The target is a sensor histidine kinase from Bradyrhizobium.

Target sequence: MRPIAIRVSCDEIAVKSSQAASVGLIVNELVTNAFKYAFPEGRPGVVEVEVRKRNEKVVITVRDDGIGCPTEAKSGLGTRLINLMVAQMQGGMTRAPMAQGCEVKVVVVIES

Starting antibody Fv: VH: QVQLQQSDAELVKPGASVKISCKASGYTFTKYLMHWAKQKPEQGLEWIGYIGPSNGDTKYNEKFKGKATLTADKSSSTAYMQLNSLTSEDSAVYFCKRNGPVHWGQGTTLTVSS VL: DIQMTQSPASLSVSVGETVTITCRASENINYFLAWYQQKQGKSPQLLVYAADILEDGVPSRFSGSGSGTQYSLKINSLQSEDFGSYYCQHDYGSPWTFGGGTRLEIK

Predicted complex (target, then binder):
Amino acid sequence: MRPIAIRVSCDEIAVKSSQAASVGLIVNELVTNAFKYAFPEGRPGVVEVEVRKRNEKVVITVRDDGIGCPTEAKSGLGTRLINLMVAQMQGGMTRAPMAQGCEVKVVVVIES
Amino acid sequence: QVQLQQSDAELVKPGASVKISCKASGYTFTKYLMHWAKQKPEQGLEWIGYIGPSNGDTKYNEKFKGKATLTADKSSSTAYMQLNSLTSEDSAVYFCKRNGPVHWGQGTTLTVSS
Amino acid sequence: DIQMTQSPASLSVSVGETVTITCRASENINYFLAWYQQKQGKSPQLLVYAADILEDGVPSRFSGSGSGTQYSLKINSLQSEDFGSYYCQHDYGSPWTFGGGTRLEIK
């Protein structure tokens, strides 16, 4: 088995604890999805996580250098959970190809 | 110190082809997609397509399929766009653009003589 | 494909005025919208991303807003260096279409 490295860059975020927990769960599920799907057959790689807060929004970006974005939603329970949490926070999620791998972005609205 | 340096303005005849270059520096060329856009005077910007410099994968706006061909040379960190069968409708400024983080080239003016 | 309808196409205003430019998307783009400023003869420069987050170095007189299908860029207390063209672009998915642009001119 080859290692998968995680690199994290996060802003300081001052929000209600329930909202912080929701952001944390979204980040955790996005990273878990990258580990599950981006690096098949013991493929090594890197997952980069960025969390940026500006005013009443948090922008979460998870990038991998794996096999690319899924072409069809092979949704697991985690993907459906992410969509539900994001919708409850009046946000959205998109995927975009990288030159190698995939980038998932989530925007959610938080109370200040 | 990210830079996207595009080739000089071109003046060409109708029916000809042209190849516009975009040389990248200050970052890892193969990490990001290179996008291209067209801007005609008095008109907005149009997205042409992108190329993944690592593996050569491309995606095109349907409007530009057959008109534009995107390539990249990893060894020189340069992306290219070839435009074929030129007409006056192709006269425009063309930009290369890196996404995430955003950086634009300075633009290349193409004039197709009438 | 997602179409972006930007208005107004041009606007003649004086220094010190407040200006609002709008973009409407043909479908929900969930805040995935950027605003660019382009001065004559120059390449576009990013002002706002994610609908309302200012790019580093952009003056605070610029602000973005909106959700769903409707988005706006506001310039408070317009300065002489703010004249030029403005474009929105969604980044929700391919193709990444632009609005038609707004030319901001000195009255």

All structures and outcomes here are computed, not measured.

The first mutant combines H:G52V and L:I53Y (H: and L: mark the binder's heavy and light chains, each numbered sequentially; target residues have no prefix). H:G52 grazes A99, and L:I53 rests against R54. With both mutations, the complex is predicted to be far less stable, so the starting design remains the parent. No reliable pose emerges; either larger side chain may crowd the target.

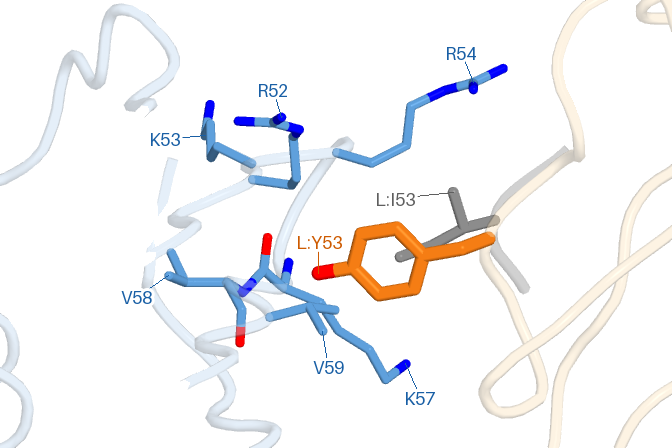
L:I53Y overlaid on the parent's pose near R54 and K57, with the old side chain gray, the new one orange and target residues blue. Only one of the repeated predictions is pictured each time, with dashes for its possible hydrogen bonds; the text counts only contacts that most of the models share.

L:Y31H and L:F32Y alter neighboring aromatics. L:Y31 lies against K57, V107 and V109 and hydrogen-bonds to the Q90 backbone, while L:F32 covers G92, M93, T94, K105 and V107. Predicted binding weakens sharply. The pose is uncertain, but more polar rings may suit the target's valines poorly.

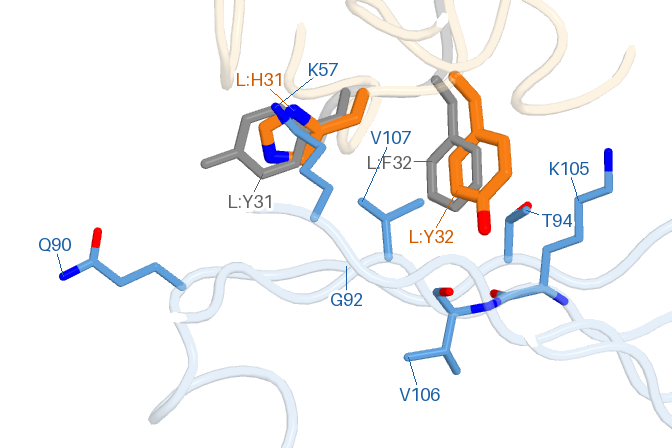
L:Y31H and L:F32Y on the parent's pose, near K57, T94 and V107.

H:L33Y, L:N30G, L:I53S and L:Y92H come together. H:L33 touches the P97–M98–A99 loop, L:N30 meets G92, L:I53 meets R54, and L:Y92 contacts T94 through packing and a backbone hydrogen bond. The mutant is expected to bind worse. Without a dependable pose, the cause stays open.

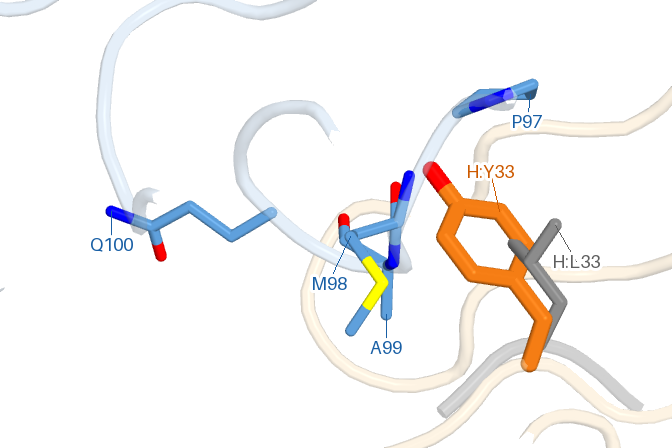
H:L33Y on the parent's pose, beside P97, M98 and A99.

L:Y31D and L:Y92V replace the tyrosine over V107 and V109 and the one at T94. The binder's modelled hold is much weaker, and its placement unresolved. Putting a charge against two valines is a plausible cost.

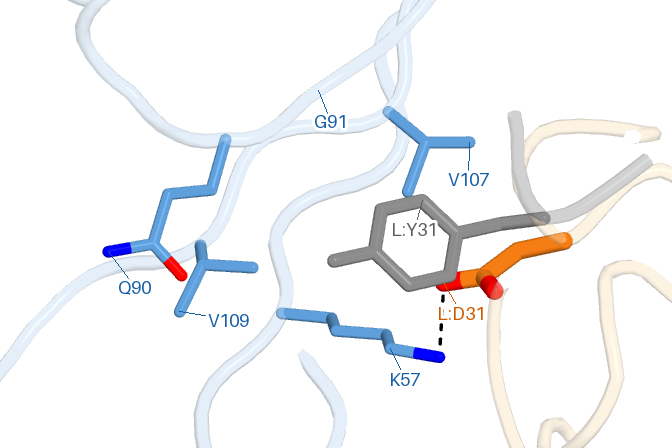
L:Y31D beside K57, V107 and V109.

The next mutant changes the same tyrosines through L:Y31R and L:Y92P, adding H:T30W, where threonine brushes A99, and L:L54D, where leucine has no steady contact. Against the parent, it is a far weaker predicted binder. No pose is trustworthy, though arginine could repel K57 and proline could distort the backbone that bonds to T94.

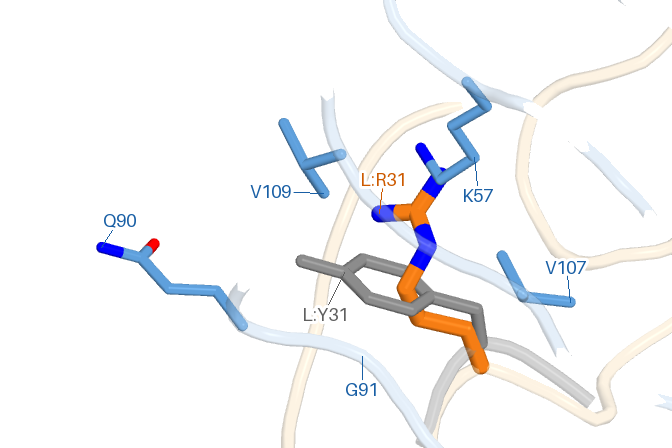
L:Y31R on the parent's pose, near K57, V107 and V109.

L:F32G and L:Y92N remove the ring spanning G92 to T94, K105 and V107, and the ring beside T94. The computed interface is much less stable. Its geometry is unclear, but glycine probably leaves a broad surface uncovered.

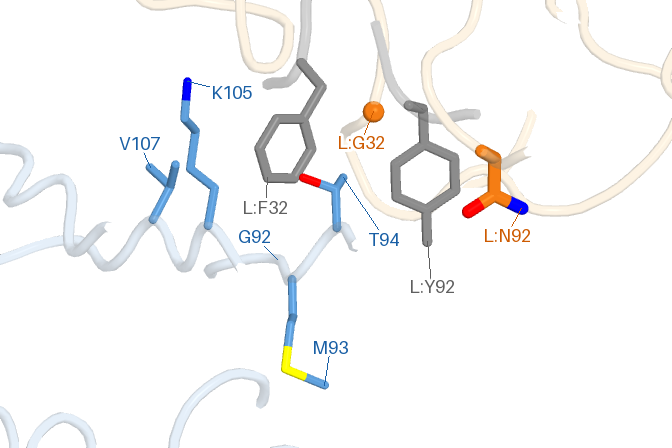
L:F32G and L:Y92N beside M93, T94, K105 and V107.

H:G100N and L:Y92Q replace a glycine that skims R63 and the tyrosine at T94. Once the binder acquires them, the complex is predicted to be more stable, and this mutant becomes the parent. H:N100 lightly touches E103, L:Q92 grazes M93 and T94, and L:W96 now settles against P97. That added packing may help, but neither mutation can be credited alone.

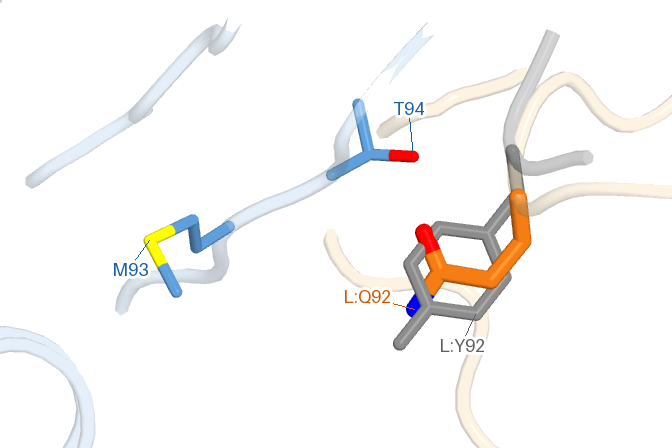
L:Y92Q beside M93 and T94.

H:D57N and H:N99D, at positions without steady contacts, accompany L:Y31W and L:I53V. The tyrosine lies on K57, V107 and V109, and the isoleucine on R54. Predicted binding improves, and all four carry forward. L:W31 and L:V53 keep those partners, while L:Q92 gains hydrogen bonds to the M93 backbone and, through its own backbone, to T94. The larger indole may cover the valines and the lysine's aliphatic stem better, although its effect is not isolated.

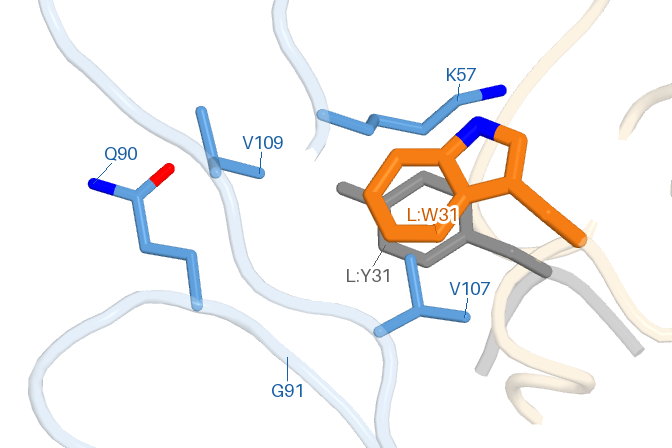
L:Y31W beside K57, V107 and V109.

H:L33A shortens the leucine on the P97 loop, alongside H:N55D, L:E55L and L:D91S. H:N55 brushes A99, L:D91 brushes T94, and L:E55 has no regular partner. Together they are expected to make binding far worse. No clear pose results; alanine may be too short to reach the loop.

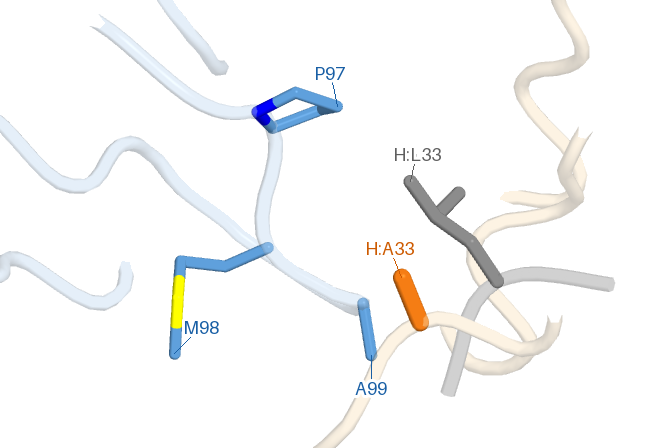
H:L33A beside P97, M98 and A99.

H:T30S and L:D52E change a threonine grazing A99 and an aspartate salt-bridged to K57. The modelled hold is weaker, so the parent stays. L:E52 keeps the bridge, packs against R54 and K57, and hydrogen-bonds to R54 and N55, while L:A50 reaches V59. However, L:Q92 loses its bond to M93. The longer acid may shift the binder, but the contacts do not clearly explain the decline.

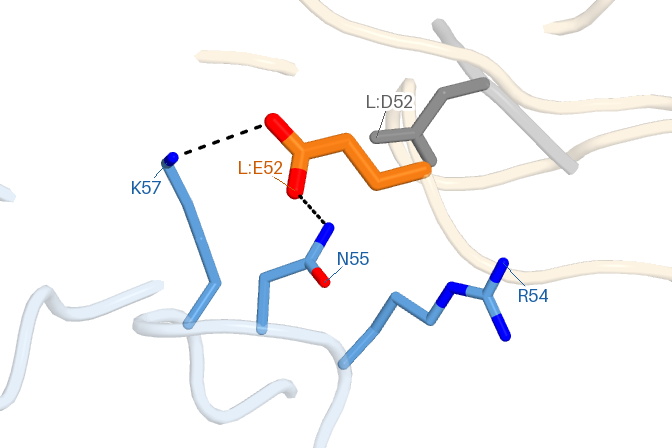
L:D52E beside R54, N55 and K57.

H:K31G removes a lysine that paired with E48 in the starting design but now only skims A99, and H:L33S replaces the leucine on the P97 loop. This is a much weaker predicted binder than the parent, with no settled pose. Serine probably cannot replace leucine's nonpolar packing.

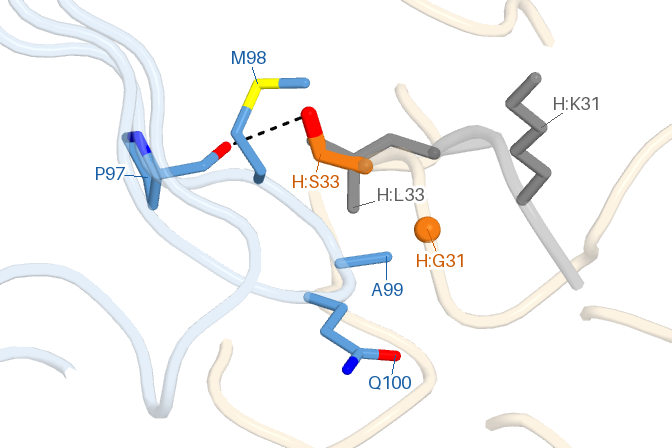
H:K31G and H:L33S beside P97, M98 and A99.

H:Y32I, L:D52W, L:V53Q and L:Q92L alter, respectively, the residues that brush A99, bridge to K57, rest on R54, and bond to M93 and T94. The interface is computed to be far less stable. The pose is unreliable, but losing the salt bridge and the glutamine amide could both contribute.

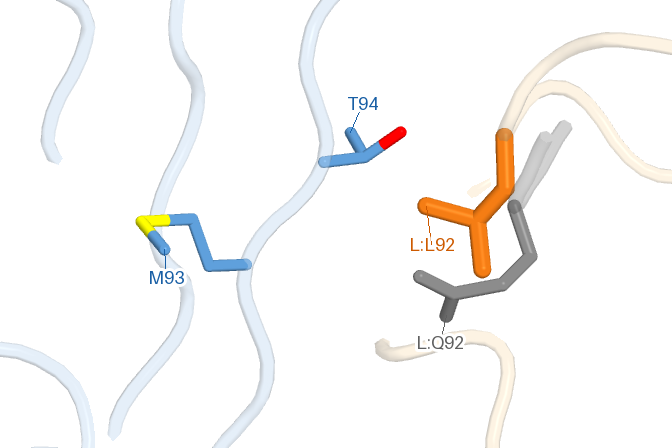
L:Q92L on the parent's pose, beside M93 and T94.

L:W31S and L:F32R replace the indole on K57, V107 and V109 and the phenyl ring reaching from G92 to V107. With these, the complex is predicted to be much less stable, and it has no convincing pose. Lost aromatic packing is a likely cause, and arginine may also repel K105.

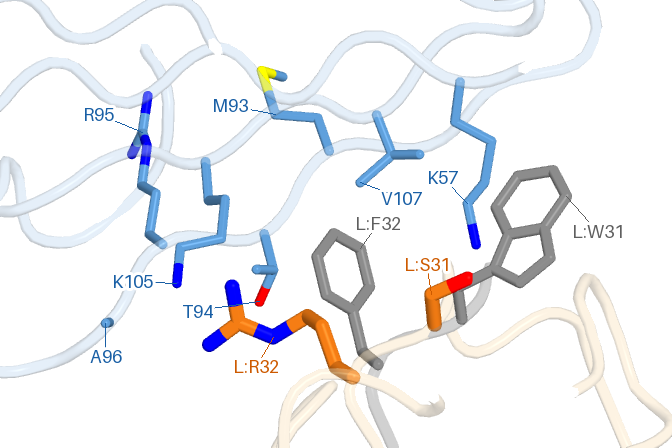
L:W31S and L:F32R on the parent's pose, near K57, K105 and V107.

Another mutant carries H:K31P, H:L33F, H:Y50S and L:F32W. H:K31 grazes A99, H:L33 and H:Y50 share P97, and L:F32 covers G92 to T94, K105 and V107. Modelled binding weakens greatly, leaving the pose undefined. H:L33 and L:F32 may be valued for shape as well as hydrophobicity, though the proline or the lost tyrosine could equally be responsible.

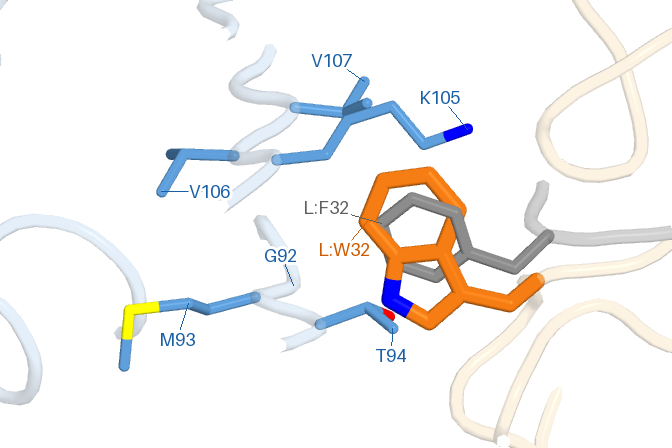
L:F32W beside G92, T94, K105 and V107.

H:L33F recurs with L:F32L, L:D52N and L:D91M. The old residues contact the P97 loop, the strands around T94 and V107, K57 and, faintly, T94. The mutant is expected to bind far worse. No firm pose is available, but losing both a flat ring and the charge facing K57 could account for it.

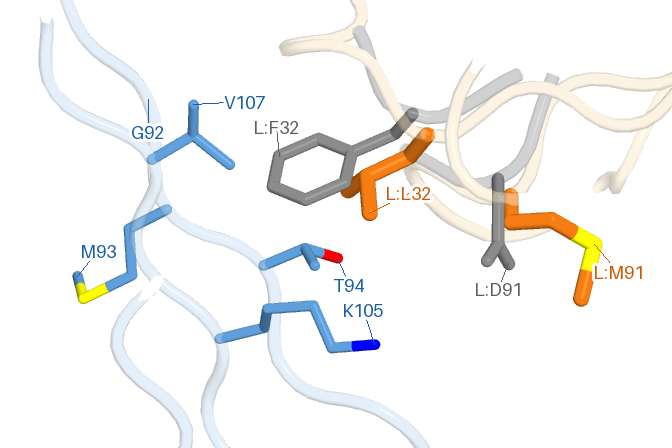
L:F32L and L:D91M on the parent's pose, near T94, K105 and V107.

H:T30L and L:A50I enlarge residues that only skim A99 and K57, respectively. The binder's predicted hold is stronger, and this mutant becomes the parent. H:L30 still only skims A99, whereas L:I50 packs against V59. L:W31 also reaches G91, and the L:D52 backbone hydrogen-bonds to N55. Filling space beside V59 seems the likelier explanation, although the mutations are not tested separately.

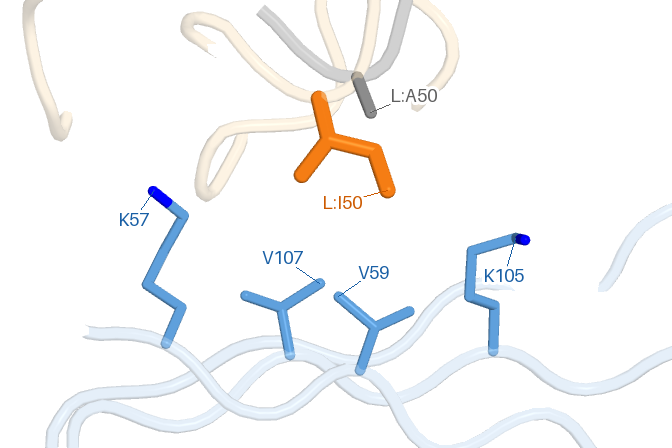
L:A50I beside K57, V59, K105 and V107.

L:I50W, L:V53Y, L:D91S and L:Q92S replace, in order, the residues on V59, on R54, grazing T94, and bonded to M93 and T94. Set against the parent, this is a far weaker predicted binder. L:W50 touches V59 and K105, L:Y53 keeps R54, and both serine backbones bond to T94. Yet the M93 bond disappears, along with the L:W31 contact with G91 and the L:D52 backbone bond to N55. The bulkier rings may push neighboring residues out of position.

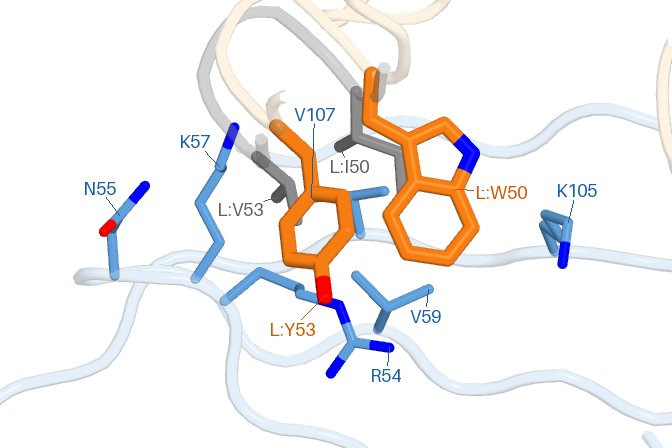
L:I50W and L:V53Y beside R54, V59 and K105.

The best design carries H:T30L, H:D57N, H:N99D, H:G100N, L:Y31W, L:A50I, L:I53V and L:Y92Q. It is predicted to bind far better than the starting design, with a confidently modelled interface.

Final sequence: VH: QVQLQQSDAELVKPGASVKISCKASGYTFLKYLMHWAKQKPEQGLEWIGYIGPSNGNTKYNEKFKGKATLTADKSSSTAYMQLNSLTSEDSAVYFCKRDNPVHWGQGTTLTVSS VL: DIQMTQSPASLSVSVGETVTITCRASENINWFLAWYQQKQGKSPQLLVYIADVLEDGVPSRFSGSGSGTQYSLKINSLQSEDFGSYYCQHDQGSPWTFGGGTRLEIK

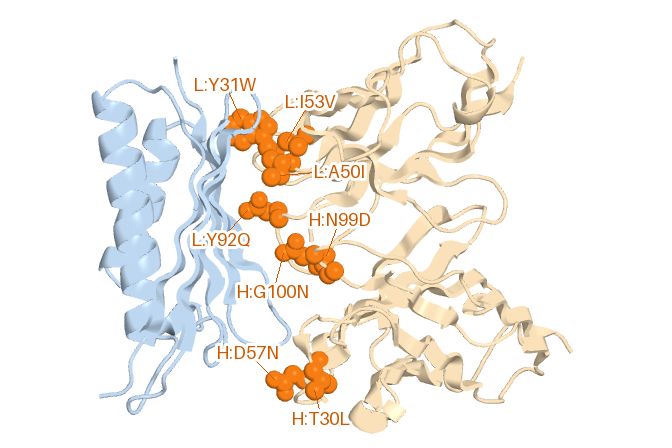
The final complex, with the target pale blue, the binder pale orange and the mutated side chains as orange spheres.

The predictions favor a light chain that covers the target's strands with nonpolar side chains: L:W31 over K57, V107 and V109, L:F32 across G92 to T94, K105 and V107, and the branched aliphatics L:I50 and L:V53 at V59 and R54. Around these, they favor a short acid, L:D52, for K57 and N55, and an amide, L:Q92, bonding to M93 and T94. H:L33, H:Y50 and L:W96 hold the P97 loop, while H:N100 hydrogen-bonds to E103 and L:N30 rests on G92.

Because every mutant combines mutations, the warnings are inferences. The predictions disfavor small or charged replacements for L:W31, any tested replacement for L:F32 or H:L33, lengthening or neutralizing L:D52, and bulky aromatics in place of L:I50 or L:V53.